The surface covered by the binder, a nanobody, is a helix, the start of the loop after it and a neighbouring strand, on a bacterial single-stranded DNA-binding protein. Proteins of this family coat and protect exposed single strands of DNA. The structures and the binding effects described here are all computed; none has been measured. Residues are numbered sequentially along each chain as shown.

Target sequence: MRGVNKVILVGSLGANPQSKNFPNGGSYAQFSIATSERWQDQRSGEWRENTEWHRIVAYGRLGEIALQYLTKGAKVYIEGSLHTRKWTDEKRIERYVTEVKVIQMQRLDTQPIANPV

Starting binder sequence: QVQLQESGGGLVQAGGSLRLSCAASGRTSSIISMGWFRQAPGKEREFVATIFRKGNLTYYTDSVKGRFTISRDNAKNTVYLQMNSLKPDDTAVYYCAASLKLYFNVDLEGAYGYWGQGTQVTVSS

The predicted pose of the binder on its target:
């Protein structure tokens, strides 16, 4: 083993997953999850909160299931790895984005399966 | 809780077909996915196919793609496995499984909390 690249997250979706297309015609799911921490400031006694957003990509069957079953506010457990990709924006500037590639995922909250409408 | 009852197993010649059924009872409205696993003598139980309630998402192990089709009848709470072009290697006890939770790794036994008793499928050469 030449190192460890492992991410474990428990958080909530900020929006419904989006389907994205590979150039060769396949697709994957992209979404963001929020993780929050809360602490008490030792000097003031005030409670503080910080929220971090994590960009998630899910390929193959993981992506297909995510697109069908995950919605804004869903709470999920994720195991994955960090991957950084390069892309060129509208101004021809190279940008880098770090994403979590899902290896394993489970929905933690209960969501109604039946659709009443 | 959920109870599962398989049926439709039996003896068939190579190249033949069988259709397995799995009837679910109990808290069936809570079922997210149902699938099939099989266990040949002396081997570990292996994933065959699964179907999700929403979106009709279906997934198969590679060795059965193109030959097996999983389907469901929502009104009867029943899942079917149509097995065509059967081979002697398909001989096994076939188990129905159900999950009330959303697991994304569908080919793992741990994703399914409820299991049937199994039905024997024997494919003669």
């Amino acid at each position: 083993m030449r190192g460890v690249n492992k991410v474990i997250l428990v958080g909530s979706l900020g929006a419904n997953p989006q389907s994205k297309n590979f150039p060769n015609g396949g697709s994957y799911a992209q979404f963001s999850i929020a993780t929050s921490e809360r602490w008490q400031d030792q000097r003031s006694g005030e409670w503080r909160e910080n929220t971090e957003w994590h960009r998630i990509v899910a390929y193959g069957r993981l992506g297909e299931i995510a697109l069908q079953y995950l919605t804004k506010g869903a709470k999920v457990y994720i195991e994955g790895s960090l991957h950084t990709r390069k892309w060129t924006d509208e101004k021809r500037i190279e940008r880098y984005v770090t994403e979590v590639k899902v290896i394993q995922m489970q929905r933690l909250d209960t969501q109604p399966i039946a659709n009443p409408v | 809780q959920v109870q599962l009852q398989e049926s439709g197993g039996g003896l068939v010649q190579a190249g033949g077909s069988l259709r397995l059924s799995c009837a679910a009872s109990g808290r069936t409205s809570s079922i997210i996915s149902m699938g099939w696993f099989r266990q040949a003598p002396g081997k570990e139980r292996e994933f065959v196919a699964t179907i999700f309630r929403k979106g009709n998402l279906t997934y198969y192990t590679d060795s059965v793609k193109g030959r097996f089709t999983i389907s469901r009848d929502n009104a009867k709470n029943t899942v079917y496995l149509q097995m065509n072009s059967l081979k002697p290697d398909d001989t096994a006890v076939y188990y129905c499984a159900a999950s009330l939770k959303l697991y994304f790794n569908v080919d793992l036994e741990g994703a399914y909390g409820y299991w049937g008793q199994g039905t024997q499928v024997t494919v003669s050469s």

On the target, the helix offers R61, L62, E64, I65, A66, Q68 and Y69, with L70 just beyond it. The strand runs from I103 to R107, and T110, I113 and A114 lie in loops. The patch is mixed: greasy in the middle, around I65, A66, L70 and M105, with charged and polar groups around it.

The starting binder meets this patch mostly with CDR2 and CDR3. In CDR3, F104 sits over the greasy centre, touching L62, I65, A66, L70, M105 and Q106, while L102 lies against Y69 and R107. Both also pair backbone to backbone with the target strand, at M105 and R107. In CDR2, F52, K54, L57 and Y59 line the helix. CDR1 adds only I32, against Y69.

The first design carries S30→A, in CDR1. Its predicted affinity stays about level, so the best design so far is still the starting one. S30 has no steady contact with the target, and neither does A30. The N105 side chain gains an H-bond to the backbone of target M105, but with no visible benefit. Losing one small hydroxyl away from the interface probably matters little.

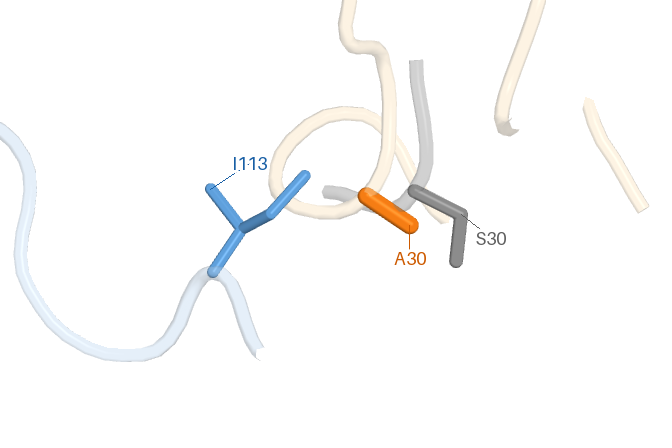
S30→A with target residue I113; the old side chain is gray, the new one orange and the target blue. Dashes in these pictures mark polar contacts in a single prediction; a bond that most other predictions lack is treated as absent in the text.

Next comes K54→W, in CDR2. This design is expected to be a far weaker binder, and the change is dropped. In the best design so far, the K54 side chain H-bonds to the backbone of Q68 and lies against Y69, while its own backbone H-bonds to Y69. With W54 the model finds no dependable placement, so the new contacts can't be read. A likely reason is bulk: tryptophan is large and rigid where a slim, flexible lysine fitted.

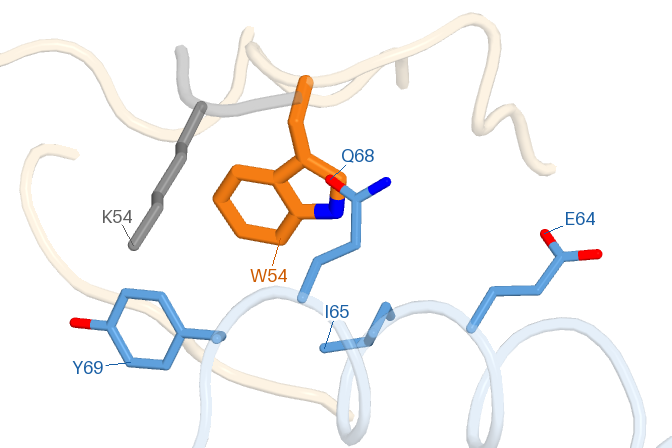
K54→W, shown with target residues E64, I65, Q68 and Y69.

A111→T, in CDR3, leaves predicted affinity about where it was, and the best design so far stands. Neither the alanine nor the threonine holds a steady contact with the target. The added hydroxyl and methyl seem to have nothing there to meet.

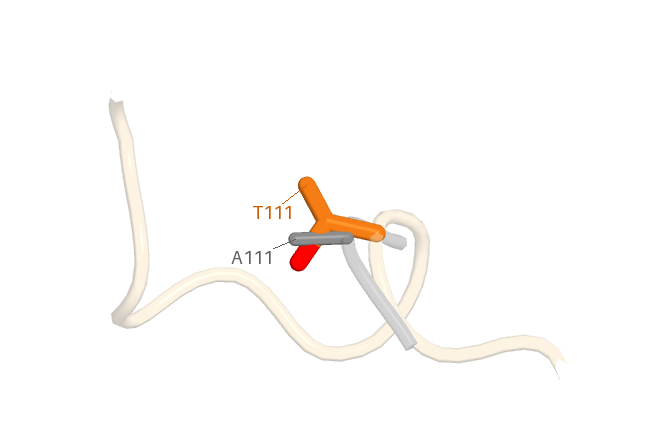
A111→T, with no target residue close enough to be drawn.

N105→L is also in CDR3, beside the central F104. The design is expected to bind about as well as the best so far, and the change is not kept. N105 rests on target Q104, and L105 does the same. L102 picks up a contact with I65, yet the prediction barely moves. Swapping a polar side chain for a greasy one of similar size appears to be tolerated here.

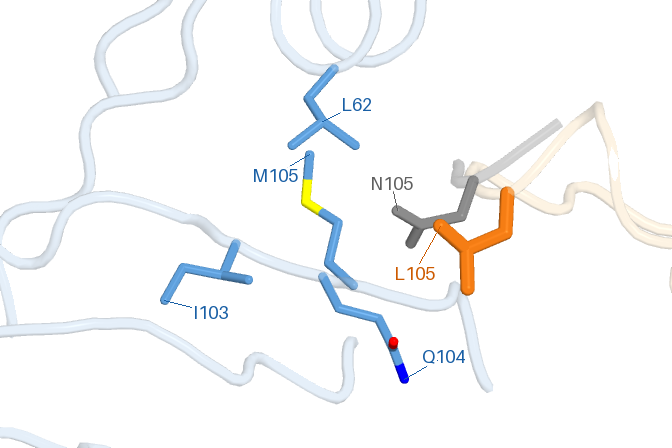
N105→L, shown with target residues L62, I103, Q104 and M105.

With Y59→L, in CDR2, the design is predicted to be a weaker binder than the best so far, and the tyrosine stays. Y59 lies against R61 and I65 and H-bonds to E64. L59 keeps only the contact with R61, and I32 also lets go of Y69. A new H-bond from the N105 side chain to the backbone of M105 doesn't make up for this. Leucine has neither the ring nor the hydroxyl of tyrosine, which may explain the loss.

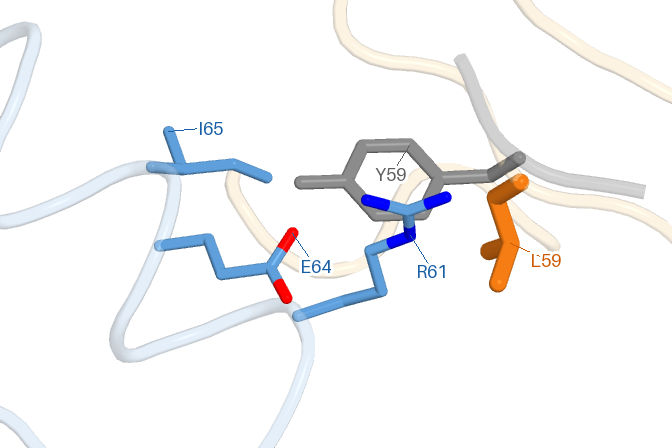
Y59→L, shown with target residues R61, E64 and I65.

I31→M, in CDR1, gives no real change in predicted affinity, and it isn't carried forward. Neither side chain touches the target steadily. In CDR3, D107 gains a salt bridge with target R61, which might be expected to help, but the prediction doesn't reflect it. One greasy side chain has replaced another away from the contact surface.

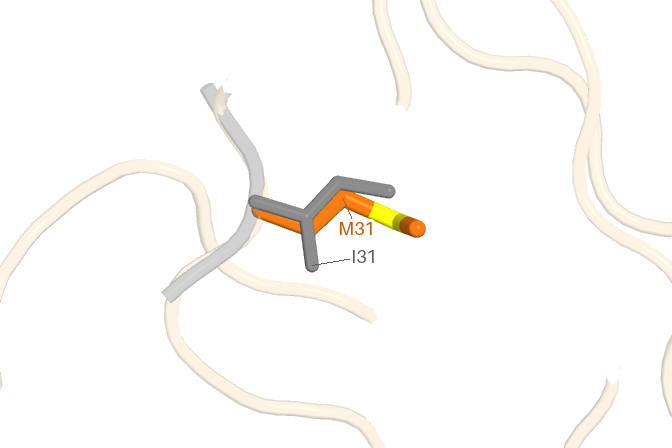
I31→M, with no target residue close enough to be drawn.

Y59→M returns to the CDR2 tyrosine beside R61, E64 and I65. Predicted affinity falls here too, and Y59 is retained. The model gives no dependable placement for M59, so its contacts are unknown. Methionine, like leucine, is greasy but has no aromatic ring or hydroxyl, so the same inference fits both designs.

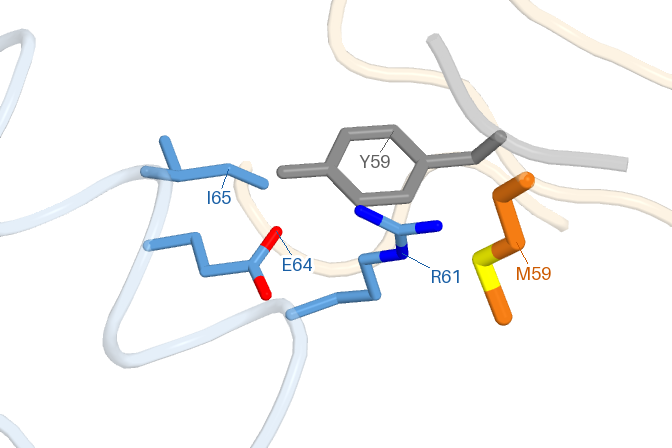
Y59→M, shown with target residues R61, E64 and I65.

F104→E alters the CDR3 residue at the greasy centre of the interface. The expected loss of binding is large, and the best design so far is unchanged. F104 touches L62, I65, A66, L70, M105 and Q106; for E104 no placement can be trusted. The probable problem is charge, since glutamate would have to give up water to sit among greasy side chains.

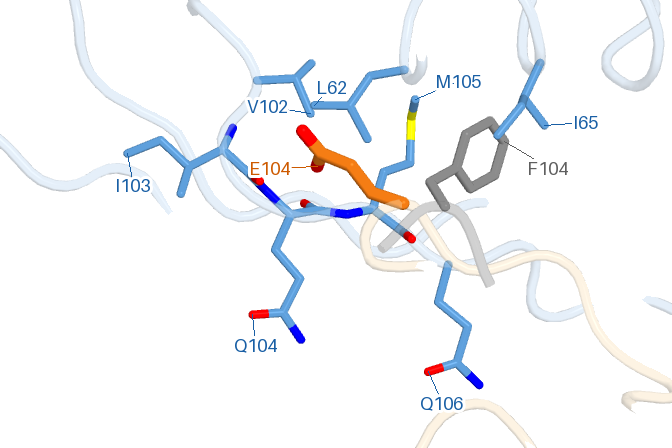
F104→E laid onto the earlier design's pose, with target residues L62, I65, V102, I103, Q104, M105 and Q106.

L57→P, in CDR2, makes the design a weaker binder by prediction, so L57 stays. The leucine lies against E64, I65 and Q68, whereas P57 touches Q68 and Y69. F104 gains contacts with Y69 and R107, and the N105 side chain gains an H-bond to the backbone of M105. Against that, I32 loses Y69, K54 loses its H-bond to the backbone of Q68, and Y59 loses its H-bond to E64. Proline restricts the backbone, which may disturb the neighbouring CDR2 contacts.

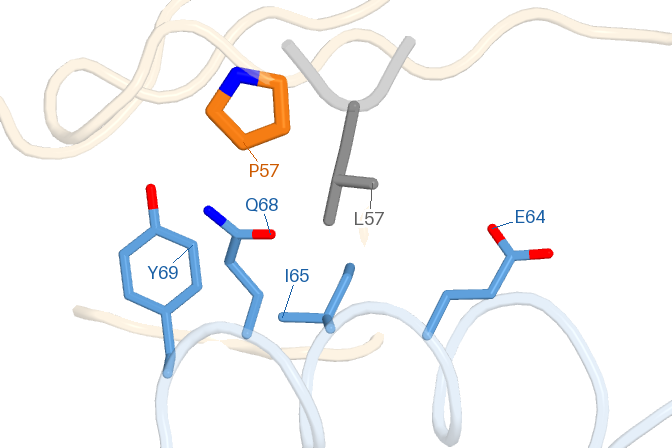
L57→P, shown with target residues E64, I65, Q68 and Y69.

F104→W keeps an aromatic side chain at the greasy centre but enlarges it. Predicted affinity falls, and the change is left out. The modelled placement is too uncertain to say what W104 touches. The extra size may simply be more than this spot can hold.

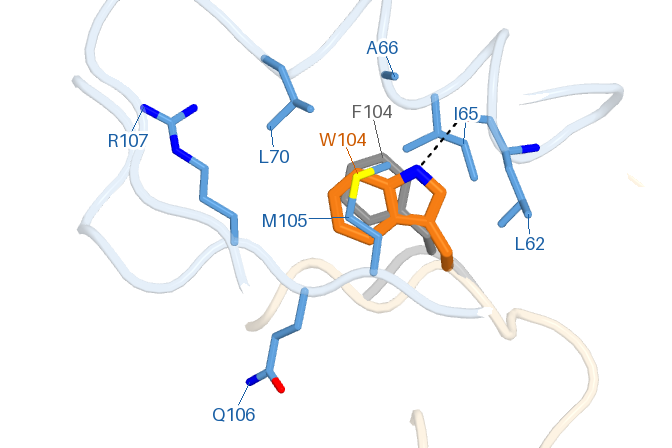
F104→W, shown with target residues L62, I65, A66, L70, M105, Q106 and R107.

L102→R, in CDR3, is expected to cost a great deal of binding, and L102 is kept. The leucine lies against Y69 and R107 and pairs with R107 through the backbone. No reliable placement emerges for R102. Charge offers a reasonable explanation: the change sets a second positive side chain near target R107, and like charges repel.

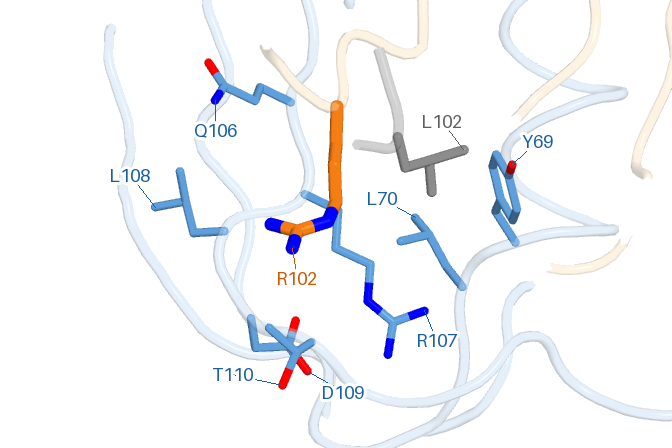
L102→R, shown with target residues including Y69, L70, Q106, R107 and T110.

F104→L makes the central side chain smaller while keeping it greasy. Predicted affinity rises, and this design becomes the best so far, with L104 carried forward. L104 still touches L62, I65, A66 and M105 and keeps the backbone pairing with M105, though it gives up L70 and Q106. L102 now reaches L70, and the N105 side chain H-bonds to the backbone of M105. The smaller, flexible leucine may fit the greasy centre more easily than a rigid ring.

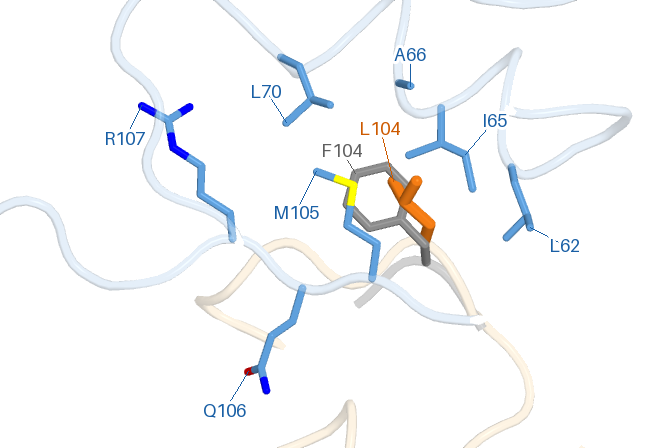
F104→L, shown with target residues L62, I65, A66, L70, M105, Q106 and R107.

K101→E, in CDR3, is tried on the design with L104. It is expected to bind about equally well, and K101 remains. The lysine has no steady contact, while E101 forms an H-bond to Q106. Even with its charge reversed, the position shows no clear effect. One added H-bond at the rim may be offset by the cost of pulling a charged group out of water.

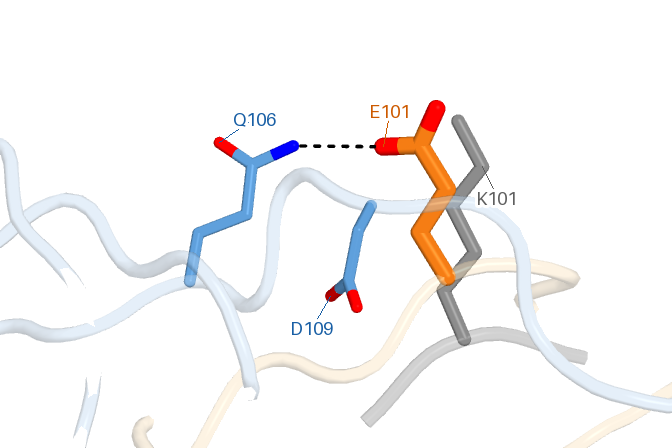
K101→E, shown with target residues Q106 and D109.

L102→W places a large aromatic side chain beside Y69 and R107. The design is predicted to be a far weaker binder, and L102 stays. W102 keeps Y69, R107 and the backbone pairing, and adds T110, but loses L70. The whole binder also shifts: I32 loses Y69, F52 loses I65, and K54 loses its H-bond to the backbone of Q68, while L57, K101 and L104 each gain a contact. The bulk of tryptophan probably forces this rearrangement.

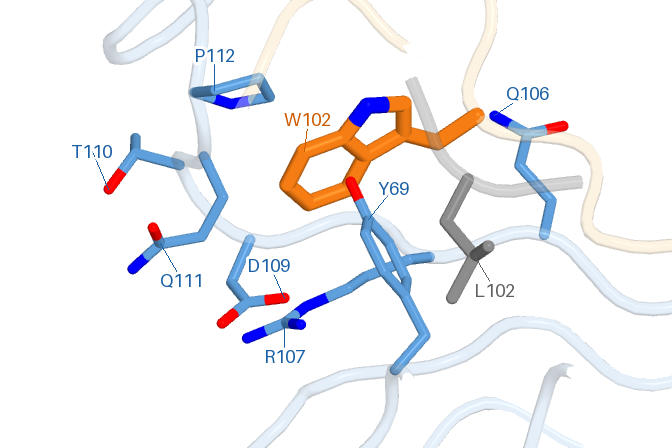
L102→W, shown with target residues including Y69, Q106, R107 and T110.

L57→H, in CDR2, swaps a greasy side chain for a polar aromatic one. The design is expected to be a stronger binder and becomes the best so far, so H57 joins L104. L57 touches I65 and Q68; H57 lies against Q68 and Y69 and H-bonds to Q68. The binder shifts here as well. K54 loses its contact with the Y69 side chain and its H-bond to the backbone of Q68, and I32 loses Y69, while F47 gains R61, K101 gains Q106 and L104 gains L70. Histidine can pair with the polar Q68 as leucine cannot, though the shift may contribute just as much.

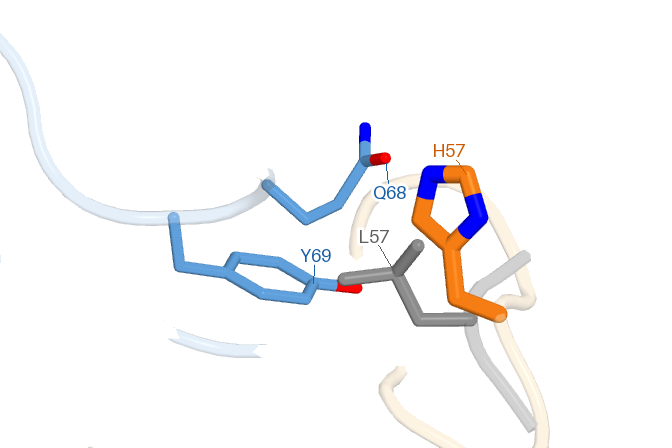
L57→H, with the earlier binder laid onto the new pose and target residues Q68 and Y69.

E109→P, in CDR3, leaves predicted affinity much the same, and E109 is kept. Neither residue has a steady contact with the target. Losing a negative charge here seems to matter little, as would be expected away from the interface.

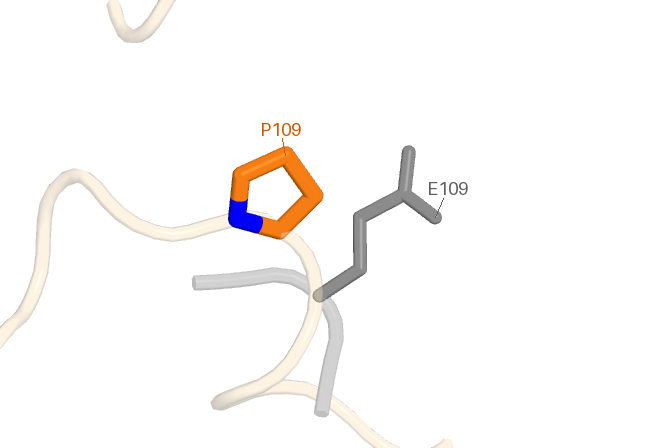
E109→P, with no target residue close enough to be drawn.

L104→F puts the original phenylalanine back, now alongside H57. Predicted affinity drops, and L104 stays. F104 keeps all the contacts of L104, with I65, A66, L70, M105, Q106 and the backbone of M105, and adds Y69 and R107. The contact list therefore doesn't explain the fall. It does agree with the earlier swap at this position, where leucine is also favored, perhaps because it fills the space with less strain.

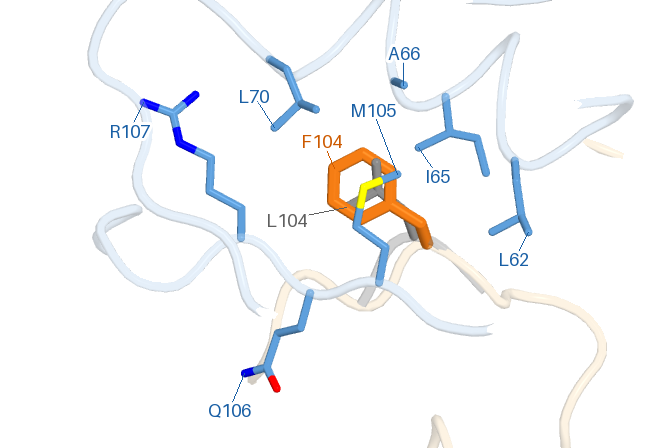
L104→F, shown with target residues L62, I65, A66, L70, M105, Q106 and R107.

The overall best design is thus the starting binder with F104→L + L57→H, and its predicted affinity is far above the start. The modelled interface deserves only moderate confidence. In it, L104 holds the greasy centre, L102 touches Y69, R107 and T110, and H57 engages Q68 and Y69. D107 forms a salt bridge with R61, and the N105 side chain H-bonds to the backbone of I103 and M105.

Best binder sequence: QVQLQESGGGLVQAGGSLRLSCAASGRTSSIISMGWFRQAPGKEREFVATIFRKGNHTYYTDSVKGRFTISRDNAKNTVYLQMNSLKPDDTAVYYCAASLKLYLNVDLEGAYGYWGQGTQVTVSS

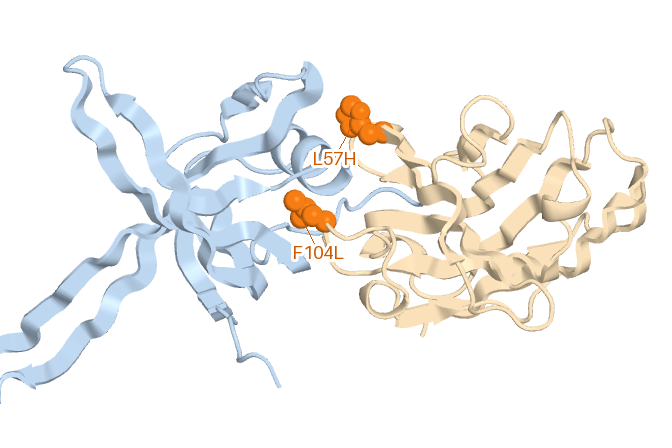
The whole complex, with the target pale blue, the binder pale orange and the side chains that differ from the start as orange spheres.

What this target wants, as far as the predictions favor anything, is a compact greasy core with polar partners around it. Position 104 carries the centre, over I65, A66 and M105. Leucine is favored there over phenylalanine in both comparisons, and tryptophan and glutamate each fall below phenylalanine. Position 102, beside Y69 and R107, also favors leucine; avoid a positive charge or a very large ring. At position 57, facing Q68, histidine is favored over leucine and leucine over proline, though the shift in pose leaves the cause of histidine's gain open.

Position 59, against R61 and I65, favors tyrosine over leucine or methionine. Its H-bond to E64 is absent from the best design's modelled contacts, so the ring may matter more than that bond. At position 54, keep lysine rather than tryptophan, the only alternative tried. The single changes tried at 30, 31, 101, 105, 109 and 111 make little predicted difference, even where they add a contact. The broader lesson is to judge a side chain by how well its size and charge suit its surroundings, since a longer list of contacts doesn't reliably mean stronger predicted binding.